Refining a nanobody against a DUF3502 domain-containing protein from Lachnospiraceae

Target, the DUF3502 domain-containing protein: MINMPPPVDTLVPGLAFEGEDAKIVTEGTLTIGGYVSQAQVQFIDGNLDIEKDWDAYIQKLKDMGVEEYIAAYQRGYDAYMAAAEAAGN

Starting nanobody, numbered sequentially rather than by an antibody scheme: EVQLQASGGGLVQPGGSLRLSCAASGISFGDAIVSWYRQAPGKQREVVATINTFGITRYQDSVEGRFTISRDMAKNTVYLQMNSLKPEDTAVYFCNADSVTRIGEEYWGQGTQVTVSS

A model of the two together, with the target as the first chain:
């Protein structure tokens, strides 16, 4: 289980995504990223309680498609790495 | 104003089928996670099926293979096709829309009764 989204500053420049993966990554970066940022603030401020609200927060991420988002990103990364390896001979 | 209108419940024999509809105004189902919940007498409300903005569907184990959630974006309507109905599917069914663009904005439809009885 992956508990953290990738940091923005560790994203691989020049990644390209195809078809449904492009939609998932583009939309998911906006929606899931926005939700995580807002929820993190609410946990810090005490408006959400880790003991009471954590399971619901995780379930909301799953419902938004966070697992599919990570998988789509991984596919783009693997393709990028394969292309870079081939170009390097 | 956001309104969700659920319909399609009824009395059906075991093995029968029903299709529930949830039509929305004031919110686009392209911007929400849409779920069907059910609540049987004496039990907690439970999620049955979910469709997210990507179109990805998830089902409770007990209904997988029998129920299908789908959406028609032109009509802003989500459906639950319920096949091979069993007495344990008897419950009040509710639709829920949970916004992905506005955190904390969650909406419920009125319940529609499904009764599966011989």
């Amino acid at each position: 289980m992956i508990n953290m989204p990738p940091p923005v500053d560790t994203l691989v420049p020049g990644l390209a995504f195809e078809g449904e993966d492009a939609k998932i990554v583009t939309e998911g970066t906006l929606t899931i990223g926005g939700y995580v940022s807002q929820a993190q603030v609410q946990f810090i401020d005490g408006n959400l309680d880790i003991e009471k609200d954590w399971d619901a927060y995780i379930q909301k991420l799953k419902d938004m498609g966070v697992e599919e988002y990570i998988a789509a990103y991984q596919r783009g990364y693997d393709a990028y790495m394969a292309a870079a390896e081939a170009a390097g001979n | 104003e956001v309104q969700l209108q659920a319909s399609g419940g009824g009395l059906v024999q075991p093995g029968g089928s029903l299709r529930l509809s949830c039509a929305a105004s004031g919110i686009s189902f392209g911007d929400a996670i849409v779920s069907w919940y059910r609540q049987a007498p004496g039990k907690q409300r439970e999620v049955v099926a979910t469709i997210n903005t990507f179109g990805i569907t998830r089902y409770q184990d007990s209904v997988e293979g029998r129920f299908t959630i789908s959406r028609d974006m032109a009509k802003n309507t989500v459906y639950l096709q319920m096949n091979s109905l069993k007495p344990e599917d008897t419950a009040v069914y509710f639709c829920n829309a949970d916004s992905v663009t506005r955190i904390g904005e969650e909406y419920w439809g009125q319940g529609t009764q499904v009764t599966v009885s011989s």

All structures and binding outcomes here are computed predictions, and none has been tested by experiment.

Round 1 makes the mutation Asn52Leu in the binder's CDR2, where the asparagine hydrogen-bonds to the backbone of target Asp63. Were the binder to take on this mutation, the predicted result would be a large loss of binding. No reliable pose emerges. Leucine's side chain cannot form hydrogen bonds, so it probably leaves that backbone without a partner. The starting design remains the parent, meaning the best design so far.

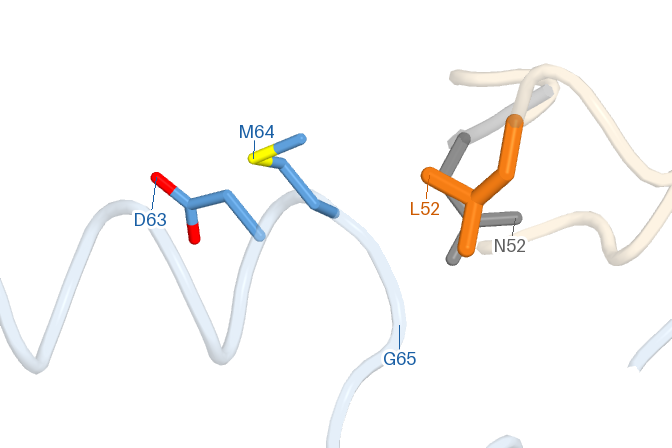
Asn52Leu beside target Asp63, Met64 and Gly65, with the old side chain gray, the new one orange and target residues blue. Only one of the repeated predictions is pictured each time, with dashes for its possible hydrogen bonds; a bond that most other predictions lack is treated as absent in the text.

Round 2 tries Phe54Ala, also in CDR2. The phenylalanine lies against target Ile24, Glu27, Gly28 and Gly65. Predicted engagement of the target is reduced relative to the parent, and the variant cannot be placed with confidence. Glycines leave room for a partner's side chain, and alanine is probably too small to fill it.

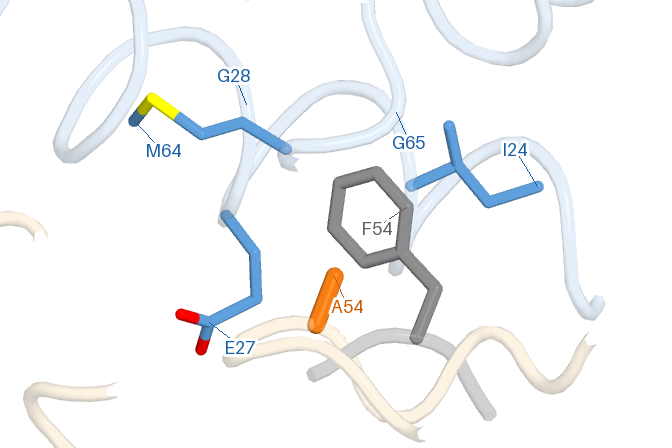
Phe54Ala with target Ile24, Glu27, Gly28, Met64 and Gly65.

Round 3 brings Ile33Leu to CDR1, where isoleucine touches target Lys60, Asp63 and Met64. The predicted effect on binding is about neutral. Leucine keeps only Asp63, but binder Asn52 gains packing and a hydrogen bond at target Met64, and binder Ile103 reaches target Ala39. Gains and losses appear to cancel, and the parent stays.

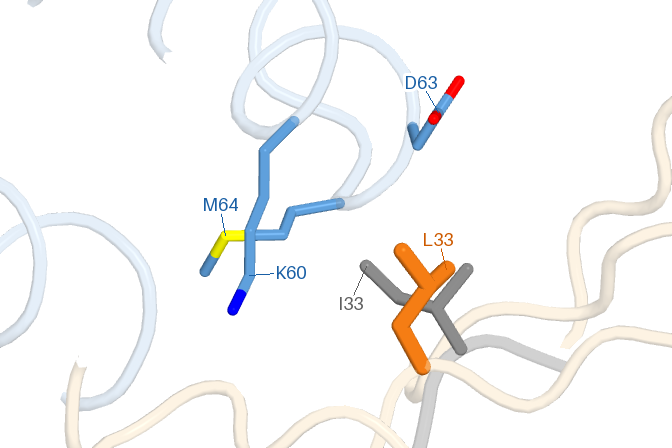
Ile33Leu with target Lys60, Asp63 and Met64.

Round 4 tests Phe54Leu, replacing the ring that covers target Ile24, Glu27, Gly28 and Gly65. This variant is predicted to bind better and becomes the parent. Leucine touches just Glu27 and Gly28, and binder Val100 loses target Thr31, but binder Asn52 now rests on target Met64 and hydrogen-bonds to its backbone. A medium-sized hydrophobic side chain may fill the space while letting CDR2 settle more comfortably.

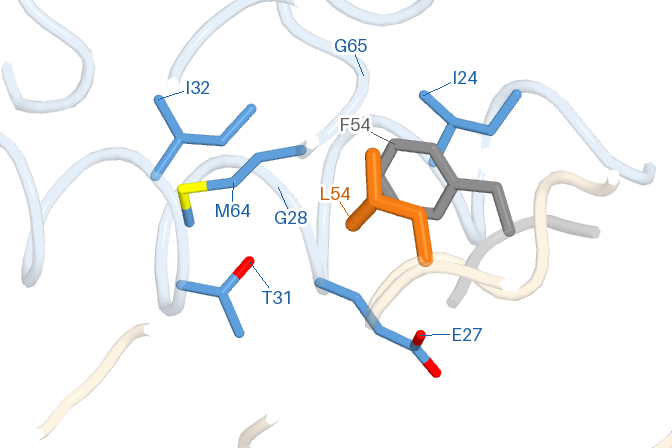
Phe54Leu with nearby target residues including Ile24, Glu27, Gly28 and Met64.

Round 5 pairs Asp98Gly with Ile103Leu in CDR3. The aspartate forms a salt bridge with target Lys60, and the isoleucine lies against target Tyr35, Gln38 and Ala39. Adopting both would be expected to weaken binding. Glycine only grazes Lys60, and leucine loses Gln38. Either the missing charge pair or the altered packing could be responsible.

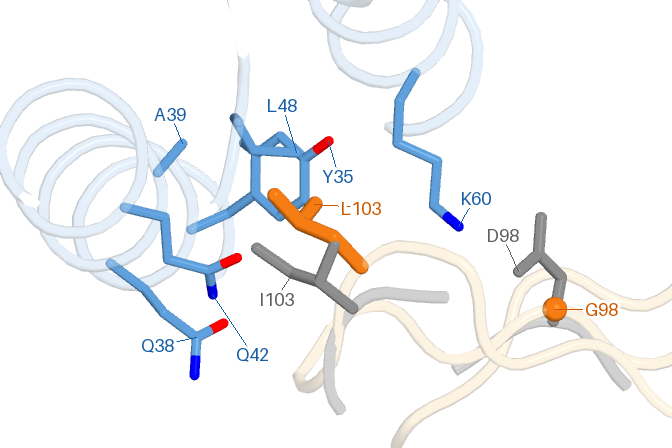
Asp98Gly and Ile103Leu with target residues including Lys60, Tyr35, Gln38 and Ala39.

Round 6 makes Ile56His in CDR2, where isoleucine rests against target Glu68. Modelled engagement falls far below the parent's, with no dependable pose. Histidine might seem a good partner for an acid, but it is mostly uncharged at neutral pH, and its flat polar ring may be a poor substitute for aliphatic packing.

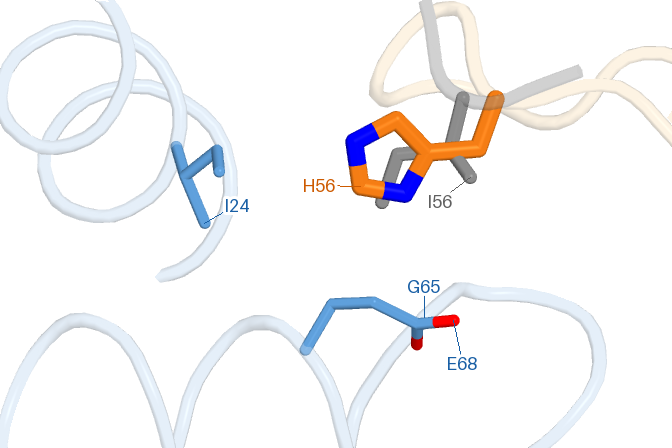
Ile56His with target Ile24, Gly65 and Glu68.

Round 7 combines Ile33Lys and Ile103Val. The first isoleucine contacts target Lys60, Asp63 and Met64, and the second target Tyr35, Gln38 and Ala39. The predicted effect is strongly unfavorable, and the pose is uncertain. Lysine could be repelled by Lys60, and valine offers less packing surface, but this pair cannot separate the two effects.

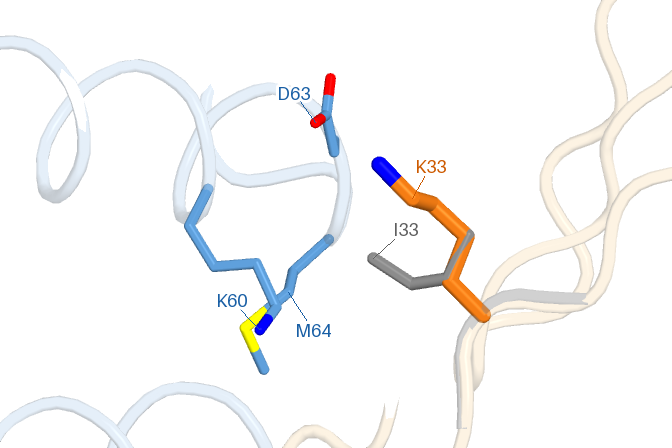
Ile33Lys, with the variant laid onto the earlier design's pose, beside target Lys60, Asp63 and Met64.

Round 8 introduces Val100Glu in CDR3, where valine touches target Met64. The variant is predicted to bind better and is carried forward. Glutamate keeps the Met64 contact, presumably through the carbon portion of its side chain, while the backbone of binder Leu54 gains a hydrogen bond to target Lys23. No new salt bridge appears, so the local contacts do not explain the gain.

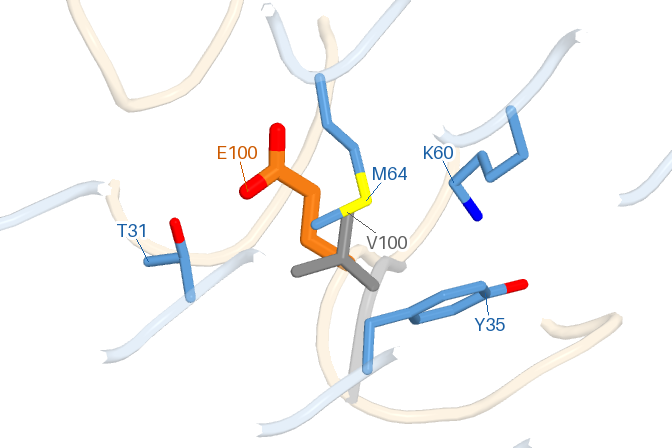
Val100Glu with target Thr31, Tyr35, Lys60 and Met64.

Round 9 tries Ser99Tyr in CDR3. The serine hydrogen-bonds to target Lys60 through its own backbone. With this mutation, the expected result is a large loss of binding. The hydrogen bond disappears, and tyrosine hardly reaches Lys60. The bulky ring may shift the loop, showing how a side chain could disturb even a backbone contact.

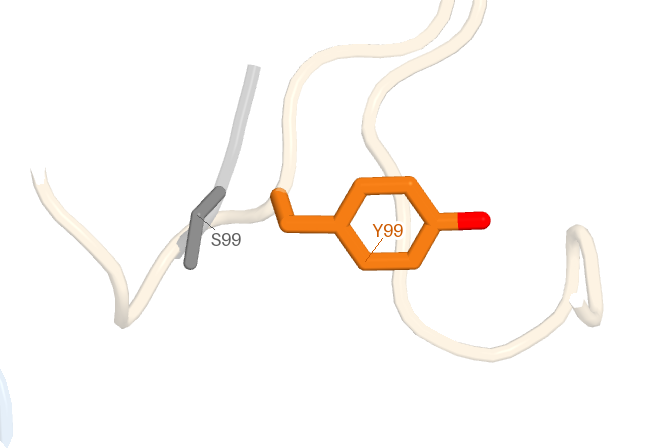
Ser99Tyr, with no target residue near enough to draw.

Round 10 joins Ser99Val to Ile103Val. In the parent, Ser99 makes its backbone bond to target Lys60, while Ile103 touches target Tyr35, Gln38, Ala39 and Leu48 and has a backbone hydrogen bond to Gln38. Predicted engagement is greatly reduced. Val99 preserves the Lys60 bond, but Val103 retains only Tyr35. That points toward the shorter side chain at 103, although neither mutation is isolated.

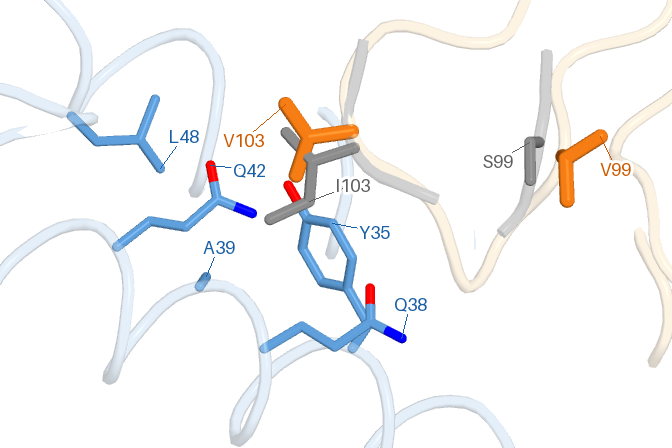
Ser99Val and Ile103Val with target Tyr35, Gln38, Ala39, Gln42 and Leu48.

Round 11 tests Leu54Tyr. The leucine sits against target Glu27 and Gly28, and its backbone bonds to target Lys23. The computed effect on binding is strongly unfavorable, and no trustworthy pose is found. Since phenylalanine can occupy this site, the added hydroxyl is a likely culprit, bringing extra length and polarity to a spot that seems best suited to leucine.

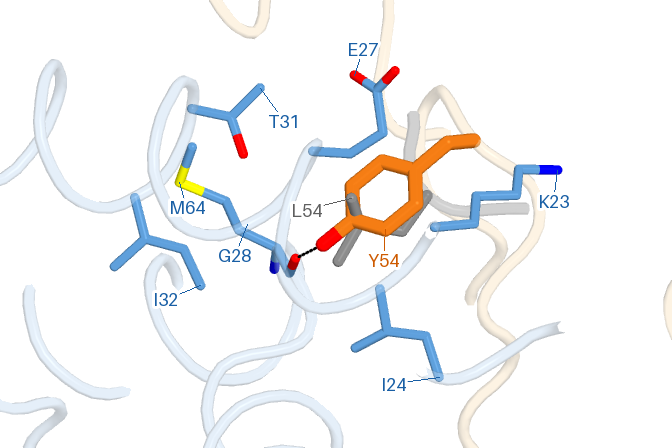
Leu54Tyr with target residues including Lys23, Ile24, Glu27 and Gly28.

Round 12 makes Asp98Arg, reversing the charge of the residue that pairs with target Lys60. The variant is predicted to bind far worse. Arginine instead packs and forms a salt bridge with target Asp63, binder Arg58 pairs with target Glu67, and binder Glu100 touches target Thr31. These additions evidently do not make up for replacing Lys60's acidic partner with a like charge. Salt bridges are not interchangeable.

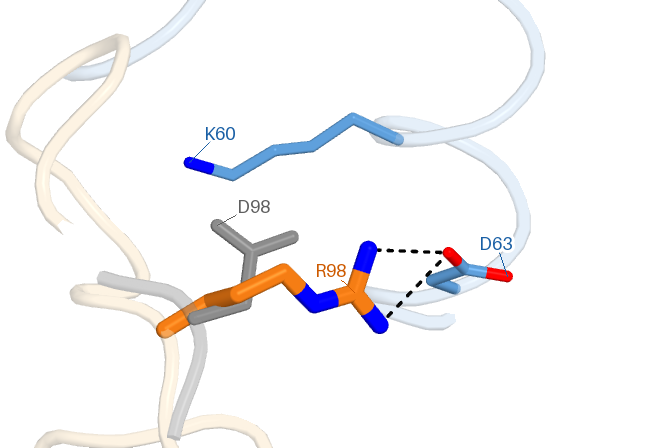
Asp98Arg with target Lys60 and Asp63.

Round 13 combines Ile33Leu with Arg58Tyr in CDR2. Ile33 touches target Lys60, Asp63 and Met64, while Arg58 hydrogen-bonds to the backbone of target Lys62 and forms salt bridges with target Asp63 and Glu68. Taking on both is predicted to improve binding, and this design becomes the parent. Leu33 contacts Lys60 and Asp63. Tyr58 keeps the Lys62 bond, lies against Asp63 and Glu68, and hydrogen-bonds to Glu68. A rigid ring with a hydroxyl may serve better here than a flexible charge. Ile33Leu was neutral in an earlier parent, which suggests tyrosine drives the gain, but Arg58Tyr is not tested alone.

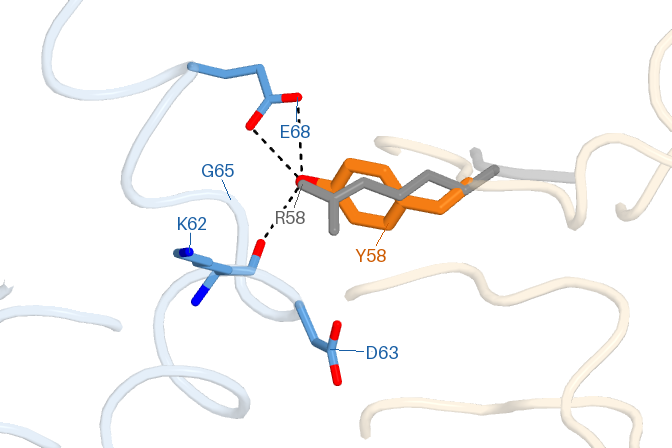
Arg58Tyr with target Lys62, Asp63, Gly65 and Glu68.

Round 14 tries Thr101Asp and Ile103Thr in CDR3. The backbone of Thr101 hydrogen-bonds to target Gln38, and Ile103 covers target Tyr35, Gln38 and Ala39. Predicted engagement drops far below the parent's, and the pose is unreliable. Adding a charge beside binder Glu100 and making position 103 smaller and more polar could each contribute.

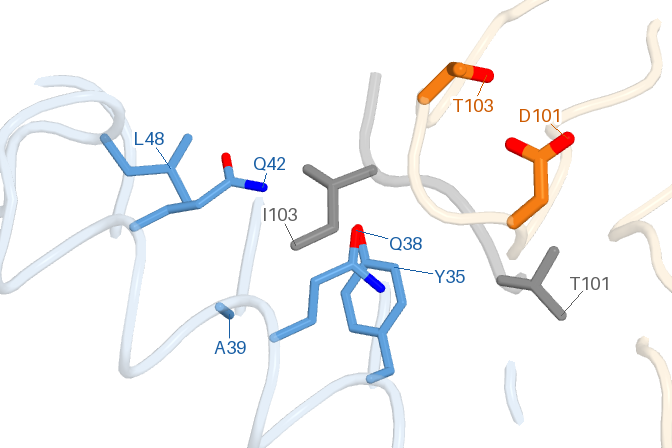
Thr101Asp and Ile103Thr, with the variant laid onto the earlier design's pose, near target Tyr35, Gln38, Ala39, Gln42 and Leu48.

Round 15 makes Arg102Gln in CDR3, where arginine only brushes target Gln38. The modelled effect on binding is negligible, and the parent is kept. Glutamine makes the same marginal contact, so this position probably contributes little to the interface.

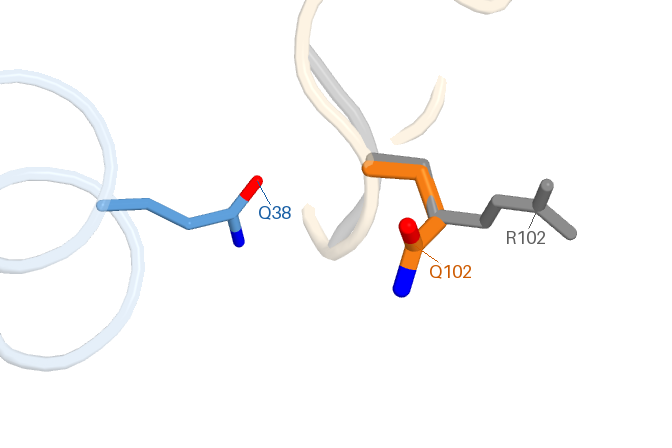
Arg102Gln beside target Gln38.

Round 16 tests Ile103Thr alone, replacing the side chain that rests on target Tyr35, Gln38 and Ala39. The variant is predicted to bind much worse. Threonine holds no lasting contact with the target. It is branched like isoleucine but shorter and polar, so this patch likely needs a larger hydrophobic surface. This mutation could by itself account for round 14.

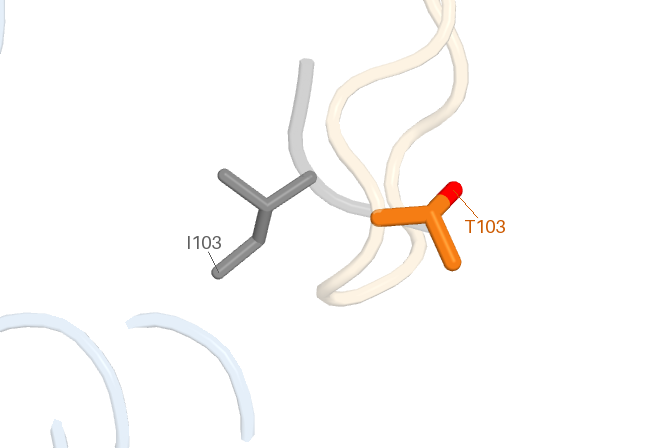
Ile103Thr, with the old binder laid onto the new pose and no target residue near enough to draw.

Round 17 pairs Gly55Gln in CDR2 with Ser99Gln. The glycine lightly touches target Lys23, and the serine's backbone bonds to target Lys60. Together they would be expected to weaken binding. Gln99 keeps its bond, but Gln55 has no stable contact, binder Leu54 loses its bond to Lys23, and binder Leu33 loses Lys60. Glycine may permit a loop shape that glutamine resists, though either mutation could be the cause.

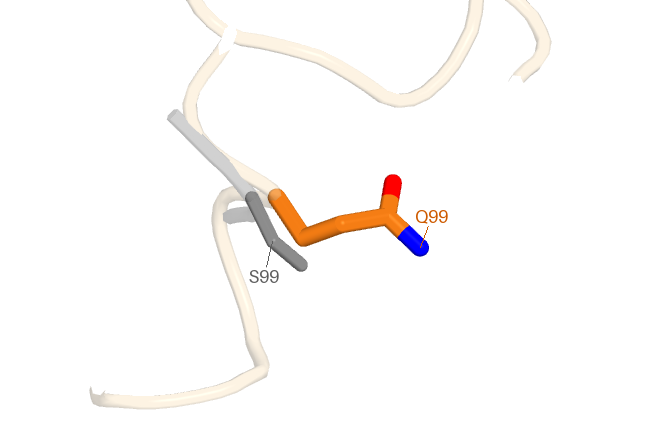
Ser99Gln, with no target residue near enough to draw.

The best design is that of round 13, carrying Ile33Leu, Phe54Leu, Arg58Tyr and Val100Glu. It is predicted to bind far better than the starting nanobody, although its modelled interface is only moderately confident.

Its sequence is: EVQLQASGGGLVQPGGSLRLSCAASGISFGDALVSWYRQAPGKQREVVATINTLGITYYQDSVEGRFTISRDMAKNTVYLQMNSLKPEDTAVYFCNADSETRIGEEYWGQGTQVTVSS

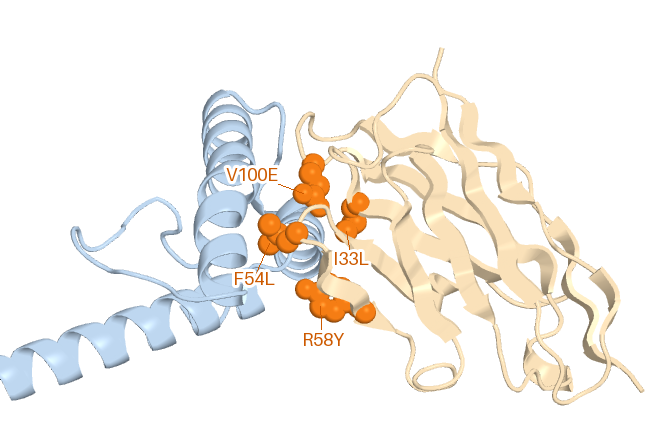
The whole final complex, with the target pale blue, the binder pale orange and side chains that differ from the start as orange spheres.

Against this largely helical surface, the predictions favor well-fitted aliphatic side chains at binder positions 54, 56 and 103: leucine over target Glu27 and Gly28, isoleucine against Glu68, and isoleucine on Tyr35, Gln38 and Ala39. Either leucine or isoleucine serves at 33. They also favor specific polar partners: binder Asn52 for the backbone of target Asp63 and Met64, and binder Asp98 for target Lys60. With less certain reasons, they favor tyrosine at 58, reaching target Lys62 and Glu68, and glutamate at 100, beside target Met64. Binder Ser99, Thr101 and Gly55 are best kept, since the first two supply backbone hydrogen bonds and the third may support that of Leu54, while position 102 tolerates glutamine. The predictions argue against leucine at 52, alanine or tyrosine at 54, histidine at 56, a positive charge at 98, a bulky ring at 99, and a smaller or more polar side chain at 103.